Student: The target is the YvlB N-terminal domain-containing protein from Thermotoga sp.: MKNEEIMKILKMIEDHKISAQEGMELIDSLEMQKEKKENVKKVLKIMVFDKQKSQRAADITIPFKLATLAFKFIPQDALKEMDKEGMSREDLLEMLKSTEIPDLLKVDTDQYHVEISIERV

The starting minibinder is: SKIKKIFKIFIKAAKKSKSPVLREIADAFEDVYDRIMEEEEEEDEEEEEELLLKMLQILIILMPINS

Folding the sequences together gives this model.
Amino acid sequence: MKNEEIMKILKMIEDHKISAQEGMELIDSLEMQKEKKENVKKVLKIMVFDKQKSQRAADITIPFKLATLAFKFIPQDALKEMDKEGMSREDLLEMLKSTEIPDLLKVDTDQYHVEISIERV
Amino acid sequence: SKIKKIFKIFIKAAKKSKSPVLREIADAFEDVYDRIMEEEEEEDEEEEEELLLKMLQILIILMPINS
Repeated sequence: MKNEEIMKILKMIEDHKISAQEGMELIDSLEMQKEKKENVKKVLKIMVFDKQKSQRAADITIPFKLATLAFKFIPQDALKEMDKEGMSREDLLEMLKSTEIPDLLKVDTDQYHVEISIERV
Repeated sequence: SKIKKIFKIFIKAAKKSKSPVLREIADAFEDVYDRIMEEEEEEDEEEEEELLLKMLQILIILMPINS
């Protein structure tokens, strides 16, 4: 079962980052996906390498389906800051609608190497 | 532009996270942003904007999950 994913959603509700209704929609989406398909799983991987320390600063793996749902639930703190700049949630979604989660993104600076990819498991 | 302002908003929010990993990602993404802003010639503004949008998507994905 995907208790850890559900617990993350429940924690967001507890912390008032999303409403209970929004949390239920996320949980329902996760449950419907699992019942309909036993398909190949995809994950989103993010790795940040700190070149000065010669070590990985971050290494995160997220189920791809959960990543595709996160756009429905933008944090309230971020929405409030956007509103102060005159930008609505709809403005943000419009900017993002032509952009897909990257299949592969590699960027380098003097200090960091960042890789973001979608992988099959 | 709007994407630059929104990106900084989300970087600021990510740096306040209790997750050390999200804070490190935010530091790395901010370094990329600073590099882009240091260039005085913005001949490929569309490419820069697309990169910022992709990084913004990653921040948005990570904040609800890791906070």

Where do they meet?

Tutor: The binder's three helices cover a largely hydrophobic site. Helix 1 lies against target M82, M87 and M95, helix 2 crosses the target strands bearing I46, V48 and Y112, and helix 3 touches both strands and helices. All structures and changes in binding here come from computation, not measurement. Each step is compared with the reference, the best design so far.

Student: What does E24R/D31Y/I60F do to the starting binder?

Tutor: It is predicted to weaken binding sharply. In the reference, binder E24 touches target A57, D31 hydrogen-bonds to target T109, and I60 sits against target F71 and L92. The variant cannot be placed reliably, so a lost hydrogen bond and crowding by the new rings are only possibilities.

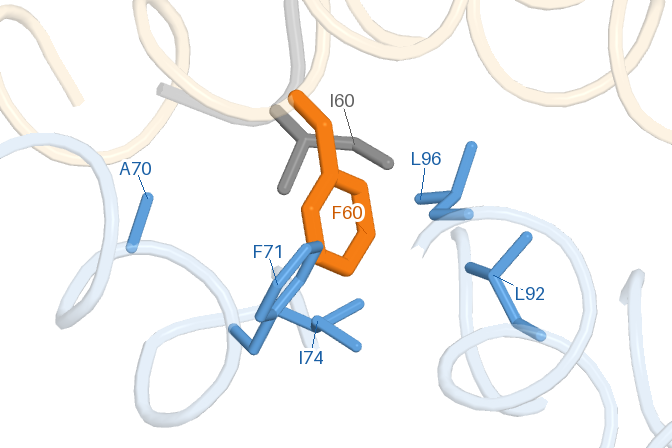
Binder I60F near target F71, I74 and L92, with the old side chain gray, the new one orange and target residues blue. Here and below, any dashes link polar atoms that lie close in one sampled model; the text follows the consensus of the predictions, so the two can differ.

Student: How about A28L/S67W?

Tutor: Computed binding goes down. Binder A28 fits against target V48 and Y112, while the terminal S67 touches target K17. Leucine may need more room than the strands allow, but the variant's pose is uncertain and tryptophan could also be responsible.

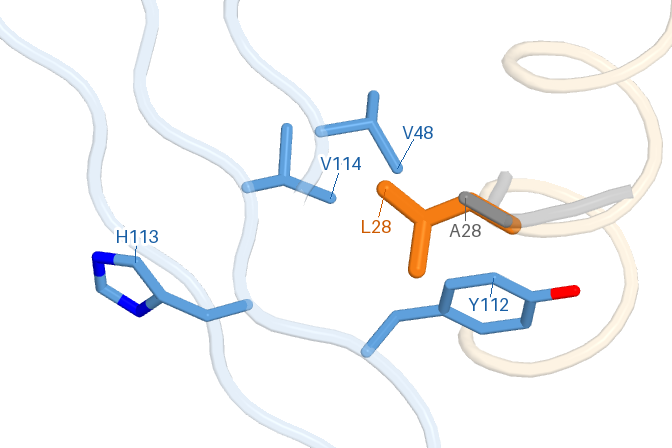
Binder A28L, overlaid on the reference pose, near target V48, Y112 and V114.

Student: And K5Y/I60N/L62Y?

Tutor: Predicted binding falls steeply. Binder K5 only grazes target E85, whereas binder I60 and L62 both occupy hydrophobic patches, the latter on target I46, I60 and I62. No dependable pose emerges. Burying a polar asparagine at binder position 60 is a plausible cost, though the tyrosines may contribute.

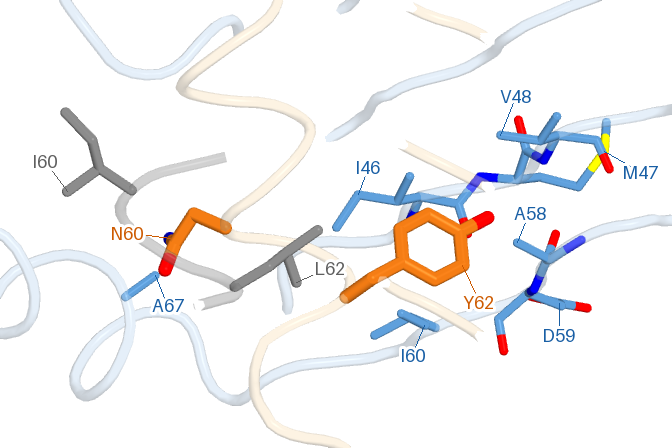
Binder I60N/L62Y, overlaid on the reference pose, near target I46, V48, I60 and A67.

Student: What happens with I6G?

Tutor: Computed binding is about the same, so the reference stays. Glycine gives up most of the contact with target M87, while binder K2 gains a salt bridge to target D91 and binder K5 a hydrogen bond to the backbone of target E85. These may offset the lost packing.

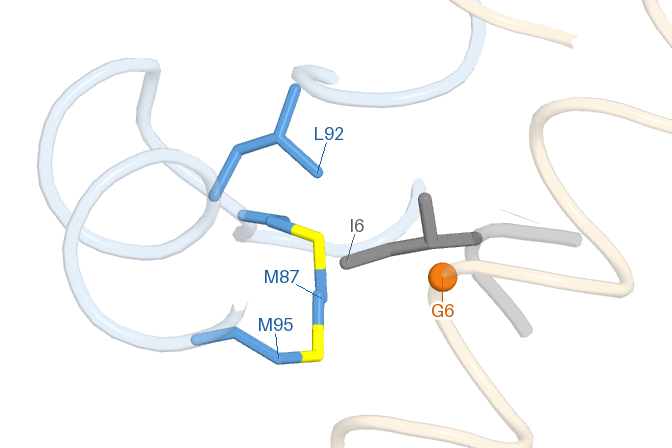
Binder I6G beside target M87, L92 and M95.

Student: What about I3L/E24F/I61N?

Tutor: This step is predicted to weaken binding greatly. Binder I3 and E24 touch target M95 and A57 respectively, but I61 nestles among target L44, A67, A70 and I101. An amide would probably suit that oily pocket poorly, although with three mutations and no trustworthy pose, the cause stays open.

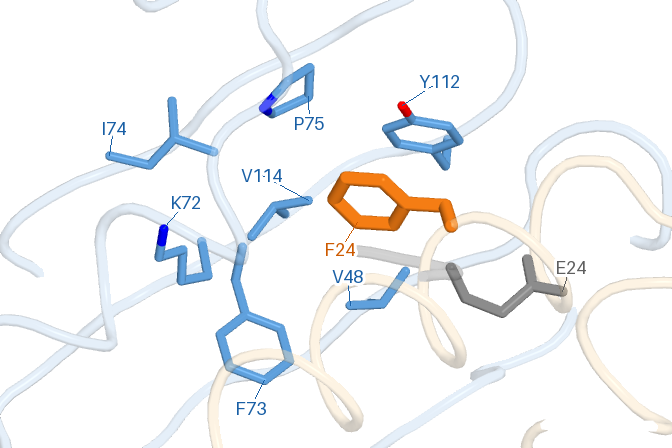
Binder E24F with target residues including V48, F73 and Y112.

Student: And D27L/A28M?

Tutor: Computed binding drops a long way. Binder D27 only brushes target Y112, while A28 lies against both that ring and target V48. The new contacts cannot be established, but this is another loss involving a larger residue at 28, which suggests limited space.

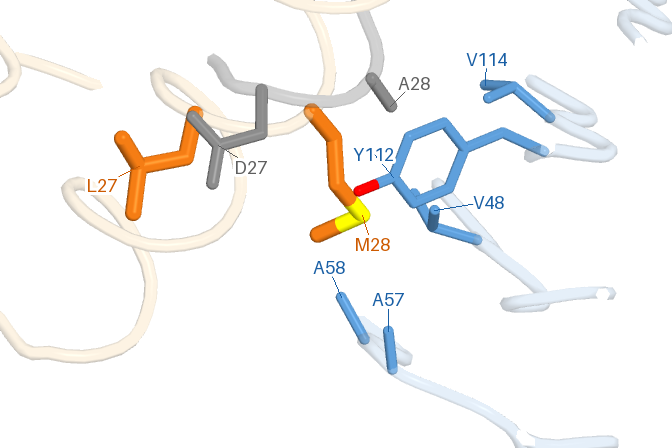
Binder D27L/A28M near target V48, A57 and Y112.

Student: What does I3V do?

Tutor: It leaves predicted binding essentially unchanged and is not kept. Valine still reaches target M95, so the shorter side chain seems sufficient. Binder Q57 loses its hydrogen bond to the backbone of target T99 at no evident cost.

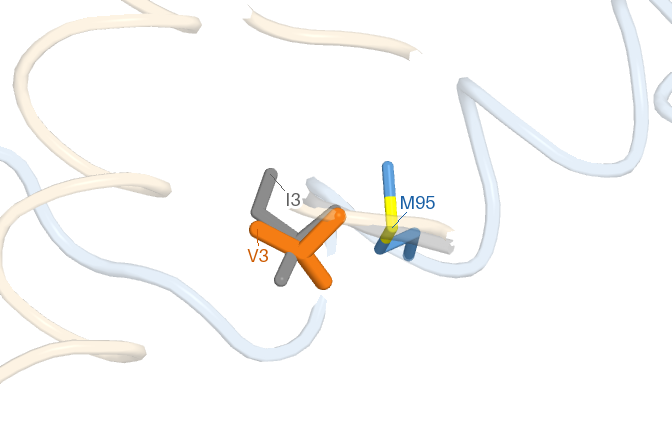
Binder I3V beside target M95.

Student: And the same substitution nearby, I6V?

Tutor: Computed binding holds level, and the reference stands. Valine preserves the contact with target M87. Together with the glycine result, this suggests that binder position 6 is undemanding.

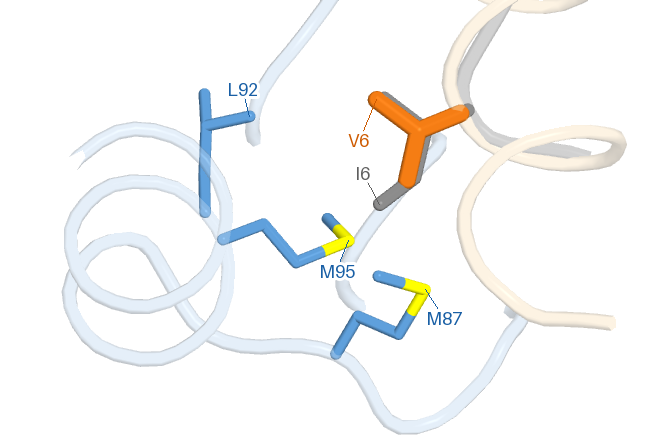
Binder I6V near target M87, L92 and M95.

Student: What comes of L62V?

Tutor: It is predicted to strengthen binding and becomes the reference. Valine keeps target I46 and I60 but lets go of target I62. Elsewhere, binder I58 gains target P102 and binder F29 loses target I116. A shorter hydrophobic side chain may let helix 3 settle better on the strands, though the contacts alone do not explain the gain.

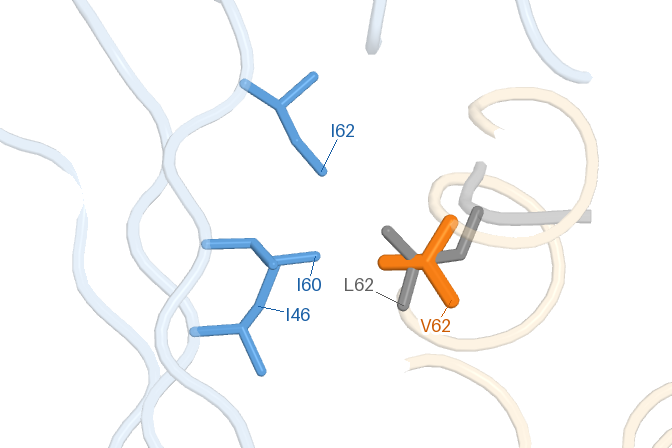
Binder L62V against target I46, I60 and I62.

Student: With V62 in place, what about A13E/Q57L?

Tutor: Computed binding goes up, and both mutations are carried forward. Binder Q57 touches target I101 and hydrogen-bonds to the backbone of target T99; leucine trades that bond for packing among target F71, L96, T99 and I101. Binder A13 has no steady partner, while E13 meets target P75 but approaches the like charge of target D77. Leucine filling a hydrophobic pocket seems the likelier benefit, but neither mutation is tested alone.

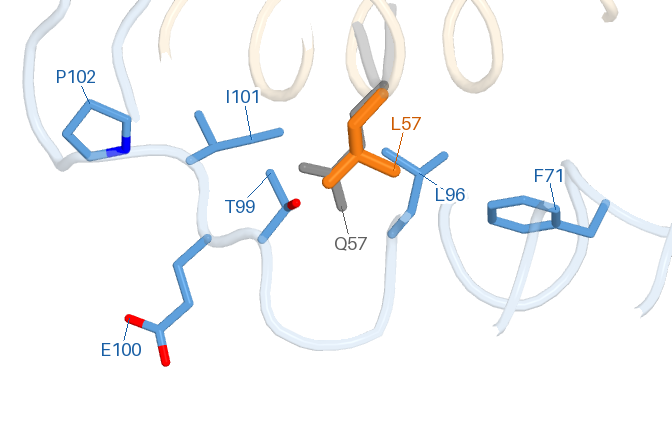
Binder Q57L among target F71, L96, T99 and I101.

Student: How does I6V/L51Y/P64N fare?

Tutor: Predicted binding hardly moves, so none is adopted. Binder V6 keeps target M87 and exchanges target M82 for M95, and Y51 touches target L105 as leucine does. Binder N64 retains proline's contact with target F73 and adds hydrogen bonds to the target backbone at A70 and F73. Binder D31 loses its bond to target T109, so gains and losses may cancel.

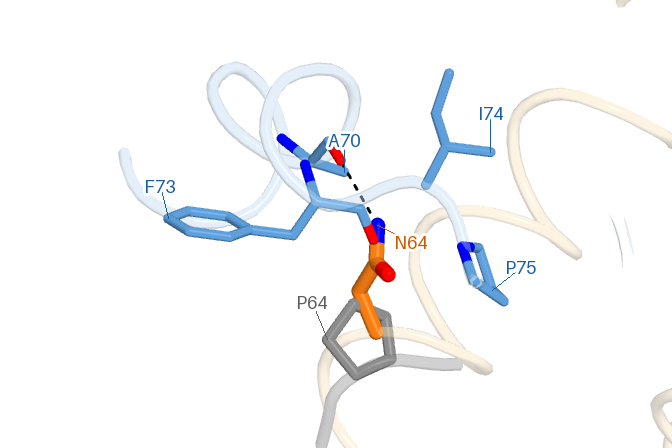
Binder P64N beside target A70, F73, I74 and P75.

Student: And I9A/L51F/P64I?

Tutor: That combination is predicted to weaken binding. Binder I9 spans target A78, E81 and M82, whereas alanine reaches only E81. Binder F51 adds target V107 and binder I64 adds target A70, but helix 2 loses some packing. Trimming position 9 may outweigh the additions, though this step does not isolate it.

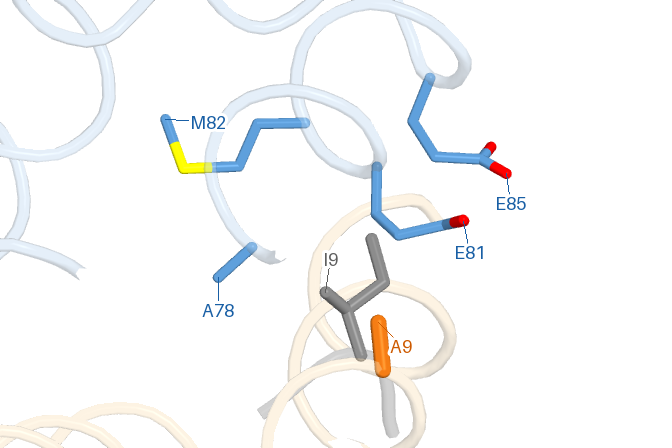
Binder I9A near target A78, E81, M82 and E85.

Student: What does K54L do?

Tutor: Computed binding goes down sharply. Binder K54 lies along target loop residues T99 and P102, while leucine meets target I101 and I116 instead. Binder K2, I9 and I25 lose contacts with target M87, M82 and I46 respectively. Perhaps lysine suits the edge of the site, with its charge in water, and leucine turns inward and unsettles the fit.

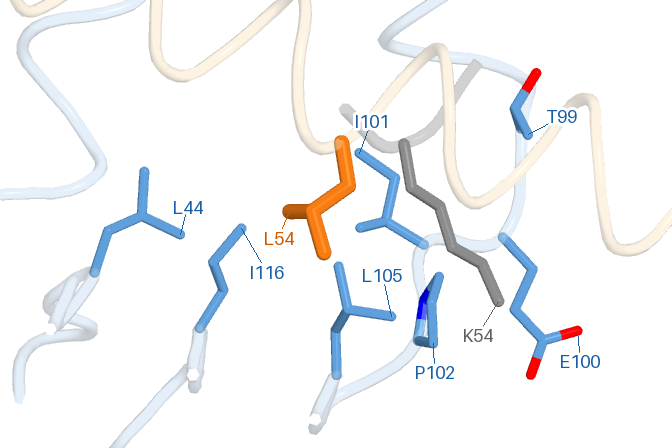
Binder K54L with target T99, I101, P102 and I116.

Student: How about I65Y?

Tutor: There is no appreciable change in predicted binding, and the reference stays. Tyrosine rests on target I62 just as isoleucine does, finding no new partner for its ring or hydroxyl.

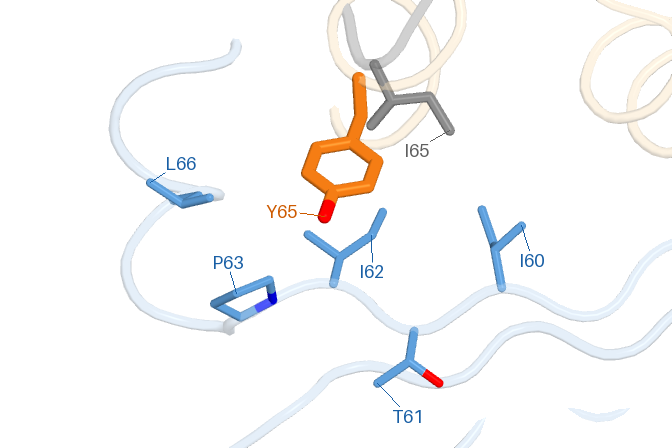
Binder I65Y near target I60, I62, P63 and L66.

Student: And I6V/P64N/I65Y?

Tutor: Together they are predicted to strengthen binding, giving a new reference. Binder V6 touches target M87 and M95, and N64 again hydrogen-bonds to the target backbone at A70 and F73, which proline's side chain cannot do. Binder Y65 now spreads over target K8, I60, I62, P63 and L66, with a backbone hydrogen bond to that lysine. I6V and I65Y are each neutral alone, so replacing proline may let the helix end reposition the tyrosine. That cooperation is an inference, since P64N never appears by itself.

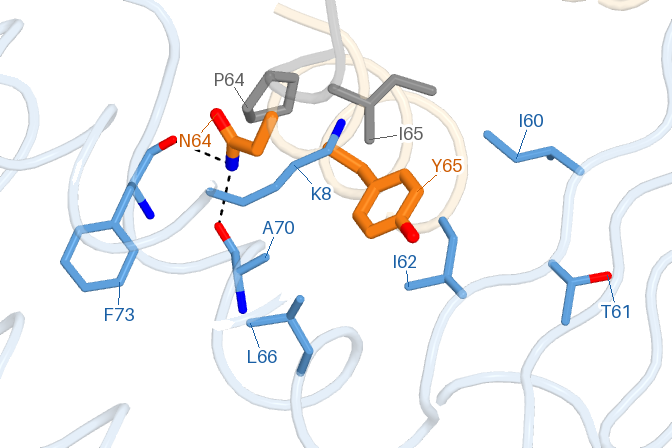
Binder P64N/I65Y, with the old binder overlaid on the new pose, near target K8, I62, L66, A70 and F73.

Student: What happens with I25W?

Tutor: Predicted binding becomes much weaker. Binder I25 sits on target I46 and A58, and tryptophan additionally reaches target V48 and I60. However, binder V32 loses target T109 and binder V62 loses target I46. The bulky ring probably props its neighbours away from the strands.

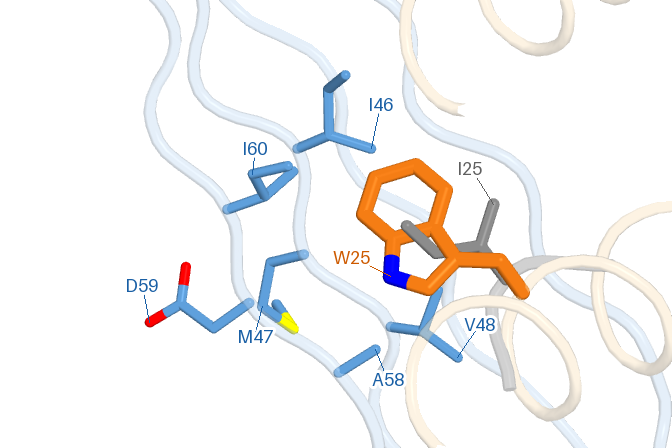
Binder I25W against target I46, V48, A58 and I60.

Student: And V6F?

Tutor: Computed binding stays about where it is, so V6 remains. Phenylalanine keeps target M87 and M95 and adds target M82, D91 and L92. The wider contact brings no clear benefit, consistent with a position that tolerates many sizes.

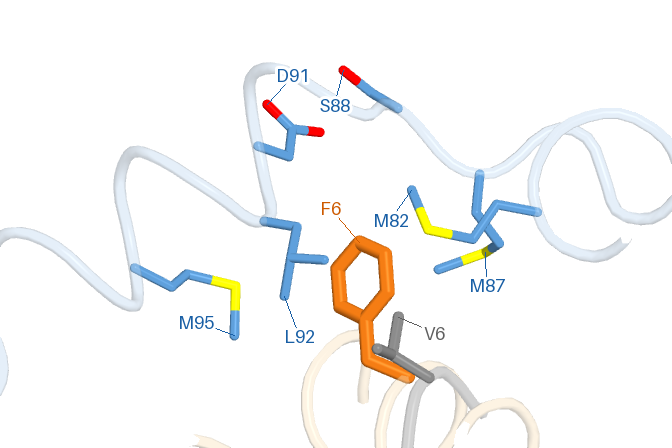
Binder V6F among target M82, M87, D91, L92 and M95.

Student: What about F10Y/A28L?

Tutor: The pair is predicted to weaken binding severely. Binder F10 sits among target I74, A78, M82 and L92, where a hydroxyl might be buried without a partner. Binder L28 may again crowd target V48 and Y112. With no reliable pose, either or both could be responsible.

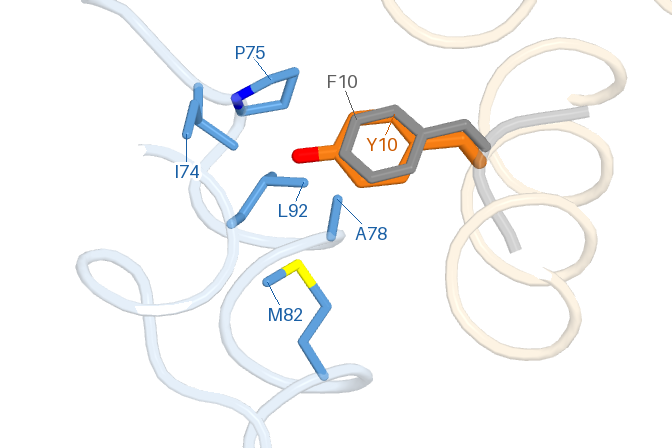
Binder F10Y near target I74, A78, M82 and L92.

Student: And F10W/E24D/I25P?

Tutor: Computed binding falls far below the reference. Binder W10 keeps phenylalanine's partners and adds target P75, and D24 still touches target A57. Binder P25 keeps target A58 but loses target I46, which binder V62 also loses. Proline may distort helix 2, although crowding by tryptophan cannot be excluded.

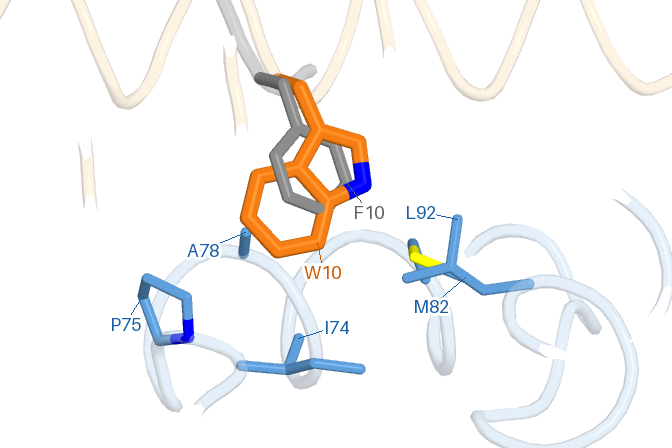
Binder F10W among target I74, P75, A78, M82 and L92.

Student: Which design comes out best overall?

Tutor: The one carrying I6V/A13E/Q57L/L62V/P64N/I65Y, which has a confidently modelled interface and is predicted to bind far more strongly than the start: SKIKKVFKIFIKEAKKSKSPVLREIADAFEDVYDRIMEEEEEEDEEEEEELLLKMLLILIIVMNYNS

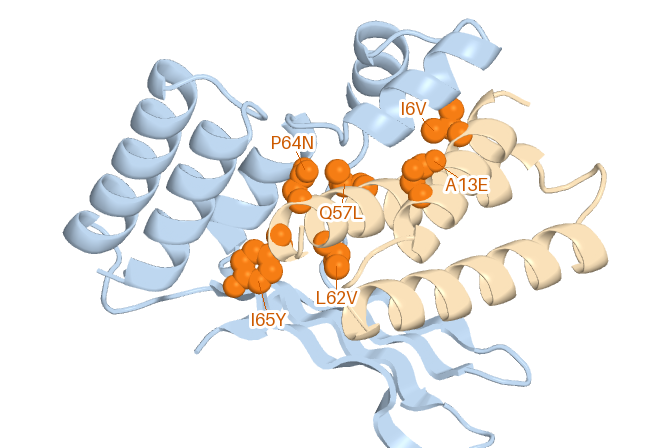
The final complex, with the target pale blue, the binder pale orange and side chains that differ from the start as orange spheres.

Student: So what does this target want from a binder?

Tutor: The predictions favor hydrophobic side chains of fitting size on all three helices. On binder helix 1, I9 and F10 cover the patch around target M82, while position 6 is permissive. On helix 2, a medium-sized I25 and a small A28 lie against the target strands, with D31 hydrogen-bonding to target T109. On helix 3, the favored pattern is lysine at 54, aliphatic L57, I58, I60 and I61, a compact V62, and a hydrogen-bonding N64 paired with an aromatic Y65.

The predictions argue most directly against tryptophan at binder position 25 and leucine at 54. From combined mutations, and so less certainly, they also discourage enlarging 10 or 28, trimming 9, placing asparagine at 60 or 61, and putting proline in helix 2. A side chain that touches more of the target can still lower predicted binding when its neighbours lose their fit.